# Nanobody edits against a Bacteroidota DUF4160 protein

Target, a DUF4160 domain-containing protein (possibly a single domain of it): MPKLYEYFGLIFLFYSDDHDPMHLHVRHGDREGIVMLIIVEGNLVELRWRAKRGAAMLNEKEQREAEAFVRAMKSDIVAKWTAFYVEHKRIKPERITRRIK

Starting nanobody: EVQLVESGGGLVQPGGSLRLSCAASGRTSSIEVVGWFRQAPGQEREFVALIDIRDGYTDYSDSAKGRFTISRDNAKNTVYLQMNSLKPEDTGVYFCAADVRGLVGFNYWGQGTQVTVSS

Modelled complex:
């Protein structure tokens, strides 16, 4: 499963057997959540969290930080999703060392 | 290609109920998620509910939780939105939309069905 980003302890990834094009897994330690990107006409209109079976959910601070990151990186996330699931290309993980807002 | 047709809209009093239907045709095997959205005049389309056709997972907006239920009948290629305890603020055009394999986001849309909640 390809890692997309490392961001101040948050790890963002796709699962290789994941066929839901609308979501992204987010980990912090042993906590994990799934964030769904609701995209309409190229615009991100809403983020919705759901639980990952077998993992404790991210806490509220982690969810807020992850949401801010996802909103800022939306275009890059869509590009990585397309490269991985549609074009079957490898994804190189990015380590983000500056705070986004 | 995927075509979606909504039905079931109408005029209803506050506290009433409506059931919307979204019939899919065309390449329906490519549909992974169906969502309901609504739009009041002068506003952006608002997420209401979604269902993953494959495993039945559902999610709802905060305003829909507890009042609306999304469901599927895969044999009929149809998704339903049962709307109970309707309020004037639920008034708008309701659209169903499909998120299909290989594309990002909800890219196929119905024409919309009007829901009006007023006394």

The target site comprised a loop (H19 to H23), strand residues (M36, I38 to V40, E46, R48 to R50), loop residue E41 and a helical patch including V78 and W81. Numbering is sequential along each chain rather than by an antibody scheme.

All structures and outcomes were computed, and none was confirmed by experiment. Each mutant was made from the incumbent, the best design so far, and compared with it.

## G105R

G105R in CDR3 was far inferior by the score. The glycine had only grazed target I39, and with arginine the complex could not be modelled reliably. There may have been no room for a long, charged side chain beside this strand.

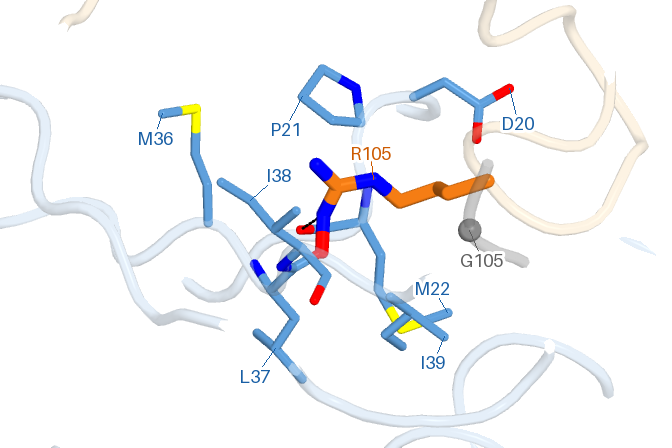
G105R near target M36, I38 and I39, with the old side chain gray, the new one orange and target residues blue. Here and below, any dashes link polar atoms that lie close in one sampled model; some don't hold up in repeat predictions, and the text doesn't count them.

## R54L

R54L in CDR2 improved the modelled interface and became the incumbent. Arginine had rested against target H19 and hydrogen-bonded to its backbone, whereas leucine kept only the packing. The contacts did not explain the gain.

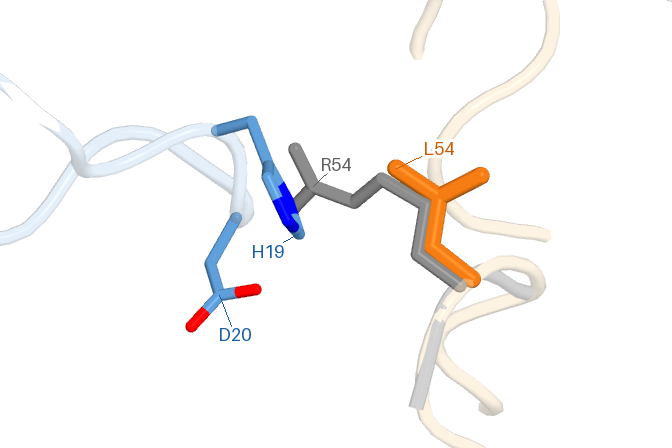
R54L beside target H19 and D20.

## L50R

With L50R in CDR2, computed binding fell sharply. Leucine had lightly brushed target M36 and I38, while the mutant found no dependable binding position. A charge was probably hard to accommodate against these nonpolar residues, especially with target R48 nearby.

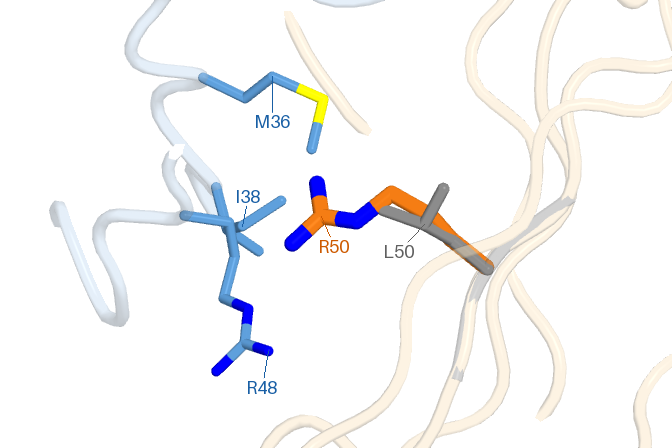
L50R laid onto the earlier design's pose, with target M36, I38 and R48.

## D99F

D99F in CDR3 left computed binding about level and was not kept. The ring settled against target P21, which aspartate had scarcely reached, but binder D55 lost a salt bridge to target R50. The two changes may have cancelled.

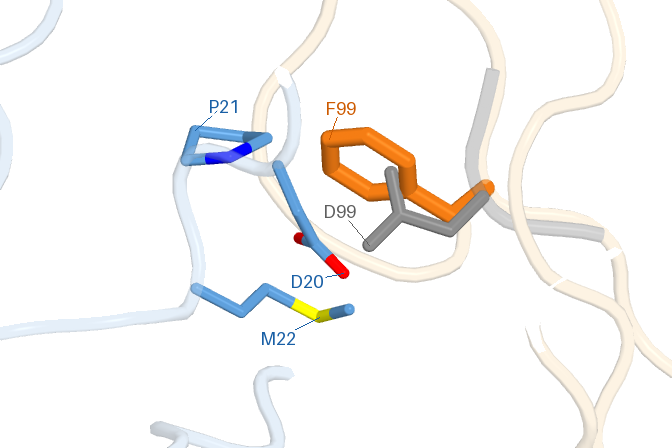
D99F with target D20, P21 and M22.

## D52E

D52E in CDR2 was expected to enhance affinity and was carried forward. Aspartate had only skimmed target H19, D20 and P21. Glutamate lay against P21 and formed a salt bridge with target R50, although binder L54 left target H19. The extra methylene probably gave the acid the reach it needed.

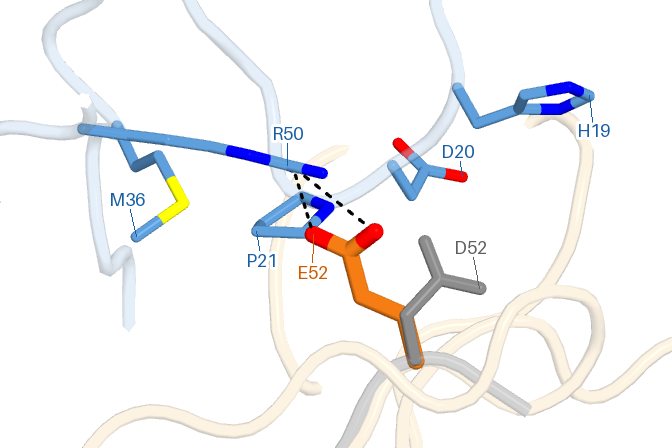
D52E among target H19, D20, P21, M36 and R50.

## V33K

The modelled interface deteriorated with V33K in CDR1. Valine had sat against target D20 and P21, whereas lysine made a salt bridge to D20 and touched target M36. Binder L50 and E52 gained contacts, but E52 left P21, binder Y57 left M36, and binder E32 lost its hydrogen bond to the D20 backbone. The new charge pair apparently did not repay this disruption.

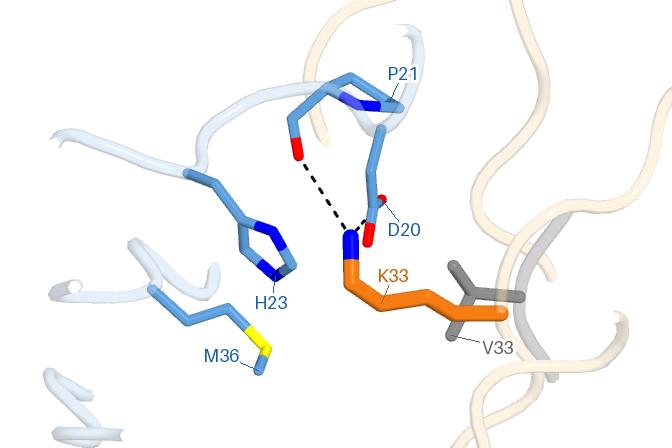
V33K with target D20, P21, H23 and M36.

## D59W

D59W in CDR2 was expected to reduce affinity greatly. Aspartate had touched target M36 and formed a salt bridge with target R48. Tryptophan merely leaned on R48, and binder F47 lost contact with that arginine, although binder L50 gained target I38. Both the lost charge and the added bulk may have mattered.

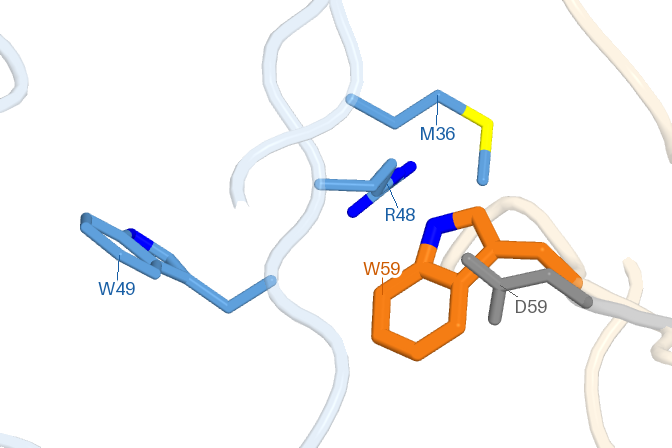
D59W beside target M36, R48 and W49.

## V33N

V33N was inferior by the score. Asparagine kept valine's contact with target P21 but not with D20, and binder E52 came unfavorably close to that acid. Binder E32, E52 and Y57 lost the same contacts as with lysine, suggesting that valine helped seat its neighbors.

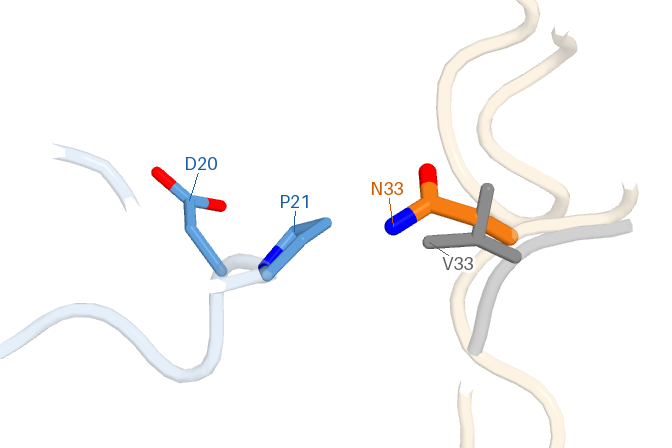
V33N next to target D20 and P21.

## E32L and L54R

Computed binding went up with E32L in CDR1 and L54R in CDR2, and the pair entered the incumbent. Glutamate had hydrogen-bonded to the backbone of target D20 but also placed like charges together. Leucine covered both D20 and P21 without that repulsion. The restored arginine regained target H19, and binder E52 added a hydrogen bond to target H23, while binder V33, Y57 and D59 each shed some packing. This mutant alone could not divide the credit between the edits.

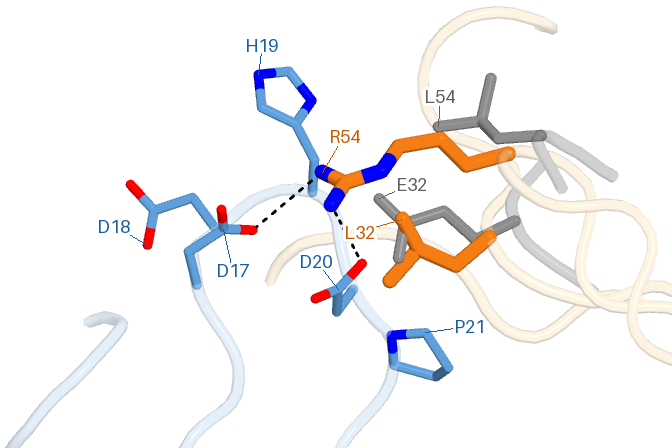
E32L and L54R along target D17 to P21.

## R101P

R101P in CDR3 made the modelled interface deteriorate. Neither residue had a lasting target contact, yet binder L32 left target D20 and P21, and binder E52 also left P21. Binder V104 did gain target I39. Proline may have acted indirectly by reshaping the loop.

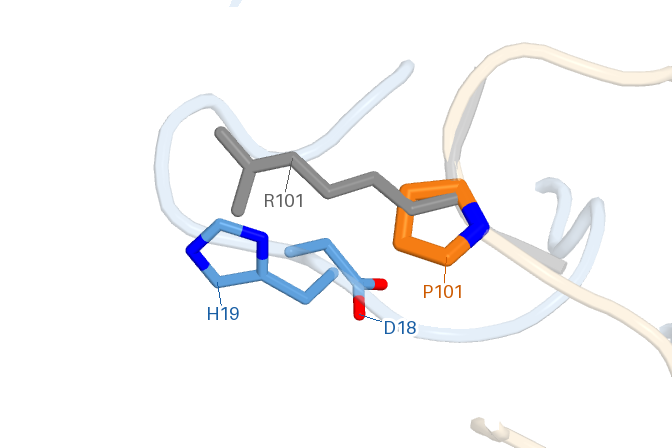
R101P with target D18 and H19.

## F106L

Computed binding went down with F106L in CDR3. Leucine retained the backbone hydrogen bond to target I39 but lost the ring's packing against target M36 and I38. Binder L32 also left target D20, and binder F37 left target V40. Leucine was probably too small to cover this nonpolar surface.

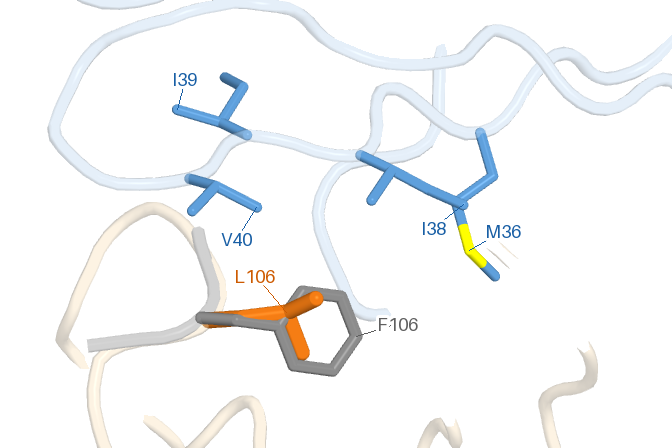
F106L with target M36, I38, I39 and V40.

## L32E

The reversion L32E was inferior by the score. Glutamate still touched target D20 but no longer P21, and binder E52 lost its hydrogen bond to target H23. New contacts from binder D55, Y57 and D99 did not compensate. Because binder R54 stayed in place, this mutant showed that leucine itself contributed to the predicted binding.

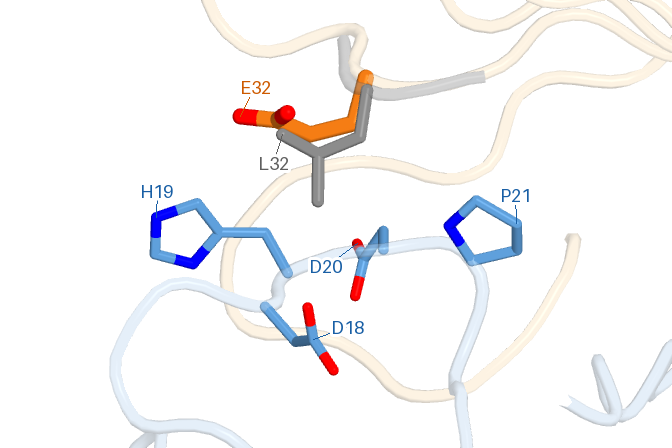
L32E beside target D18 to P21.

## V33Y and Y57W

V33Y in CDR1 with Y57W in CDR2 was expected to reduce affinity. Tyrosine 33 kept target M36, traded P21 for D20 and hydrogen-bonded to target R50, while tryptophan 57 lay against R50 as its predecessor had. Binder E52 lost target P21 and H23. Neither edit was isolated, though the other replacements of V33 had also pulled E52 off P21.

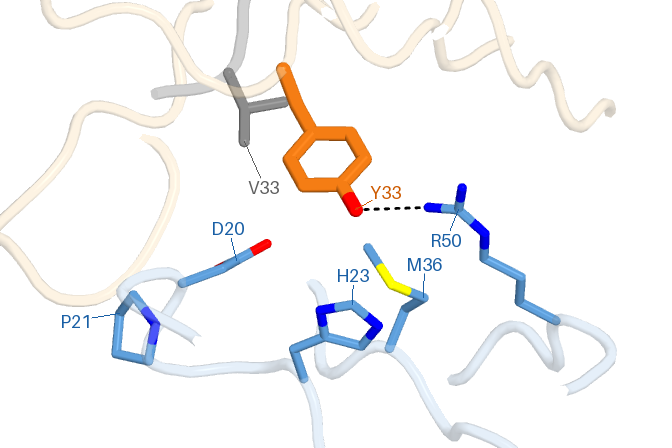
V33Y among target D20, P21, H23, M36 and R50.

## L32D and D59N

Together, L32D and D59N lowered computed binding. Aspartate 32 gave up target P21 and brought a negative charge close to target D20. Asparagine 59 touched target M36 but exchanged the salt bridge to target R48 for a hydrogen bond. Binder E52 lost target H23, while binder V33, D55 and Y57 gained contacts. Either edit could have been responsible, since both plausibly worsened the charge match.

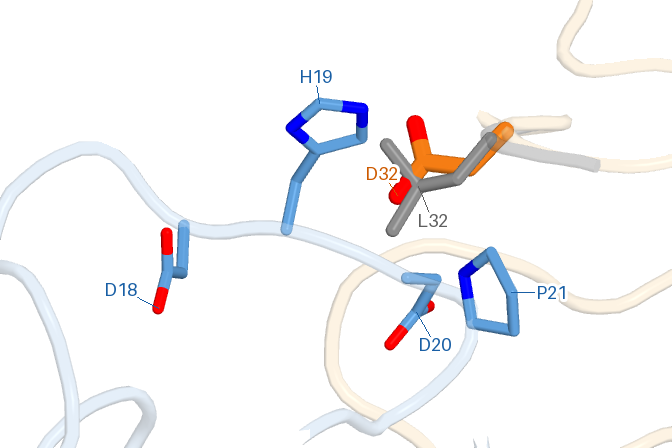
L32D beside target D18 to P21.

## F106Y

The modelled interface deteriorated with F106Y. Tyrosine preserved the contact with target I38 and the backbone bond to I39 but, like leucine, lost M36. Binder L32 left target P21, and binder E52 left H23. The added hydroxyl may have shifted the ring on this nonpolar patch.

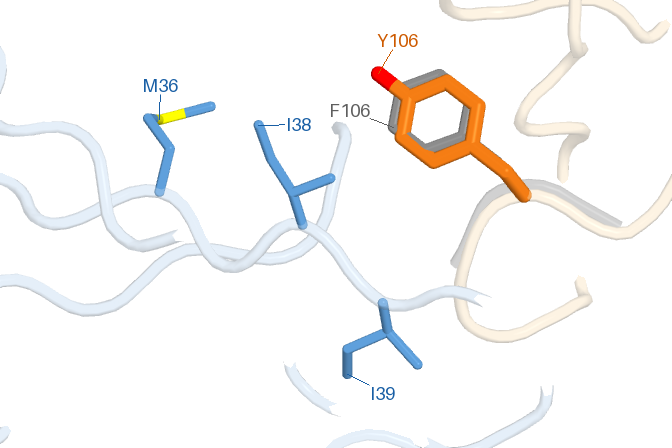
F106Y with target M36, I38 and I39.

## E52T

E52T was expected to reduce affinity. Glutamate had engaged target P21, H23 and R50, whereas threonine held no steady contact. Binder D55 picked up a salt bridge to R50, but this was not enough. Together with the earlier aspartate, the result suggested a need for both length and negative charge.

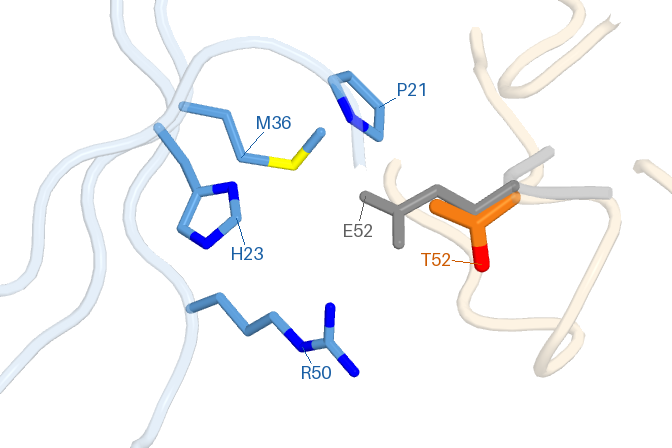
E52T with target P21, H23, M36 and R50.

## The resulting design

The best design overall was the incumbent established by E32L and L54R: EVQLVESGGGLVQPGGSLRLSCAASGRTSSILVVGWFRQAPGQEREFVALIEIRDGYTDYSDSAKGRFTISRDNAKNTVYLQMNSLKPEDTGVYFCAADVRGLVGFNYWGQGTQVTVSS

It differed from the start only by E32L and D52E, since position 54 had returned to arginine. It was far superior to the start by the score, and its interface was predicted with confidence.

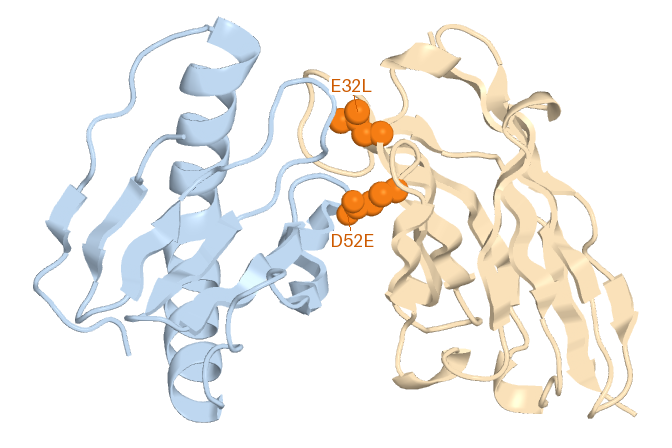
The whole final complex, with the target pale blue, the binder pale orange and side chains differing from the start as orange spheres.

## What the target wants from a binder

At the target's D20 and P21, the predictions favored nonpolar cover, with leucine at binder position 32 and compact valine at 33. They favored acids facing the target's arginines: glutamate at 52, long enough to reach R50 and H23, and aspartate at 59 for R48. Position 54 showed no consistent preference between arginine and leucine.

On the target's nonpolar strand surface, the predictions favored phenylalanine at binder 106 over M36 and I38, with its backbone paired to I39 and binder L50 alongside. Other contacts persisted but were never varied: binder F37 and W109 at target V40, binder F47 and Y60 at target R48, and binder V104 at target V78 and W81.

The predictions weighed most heavily against arginine at binder 50 or 105 and tryptophan at 59. They also disfavored acids at 32, lysine or asparagine at 33, threonine at 52, proline at 101, and leucine or tyrosine at 106.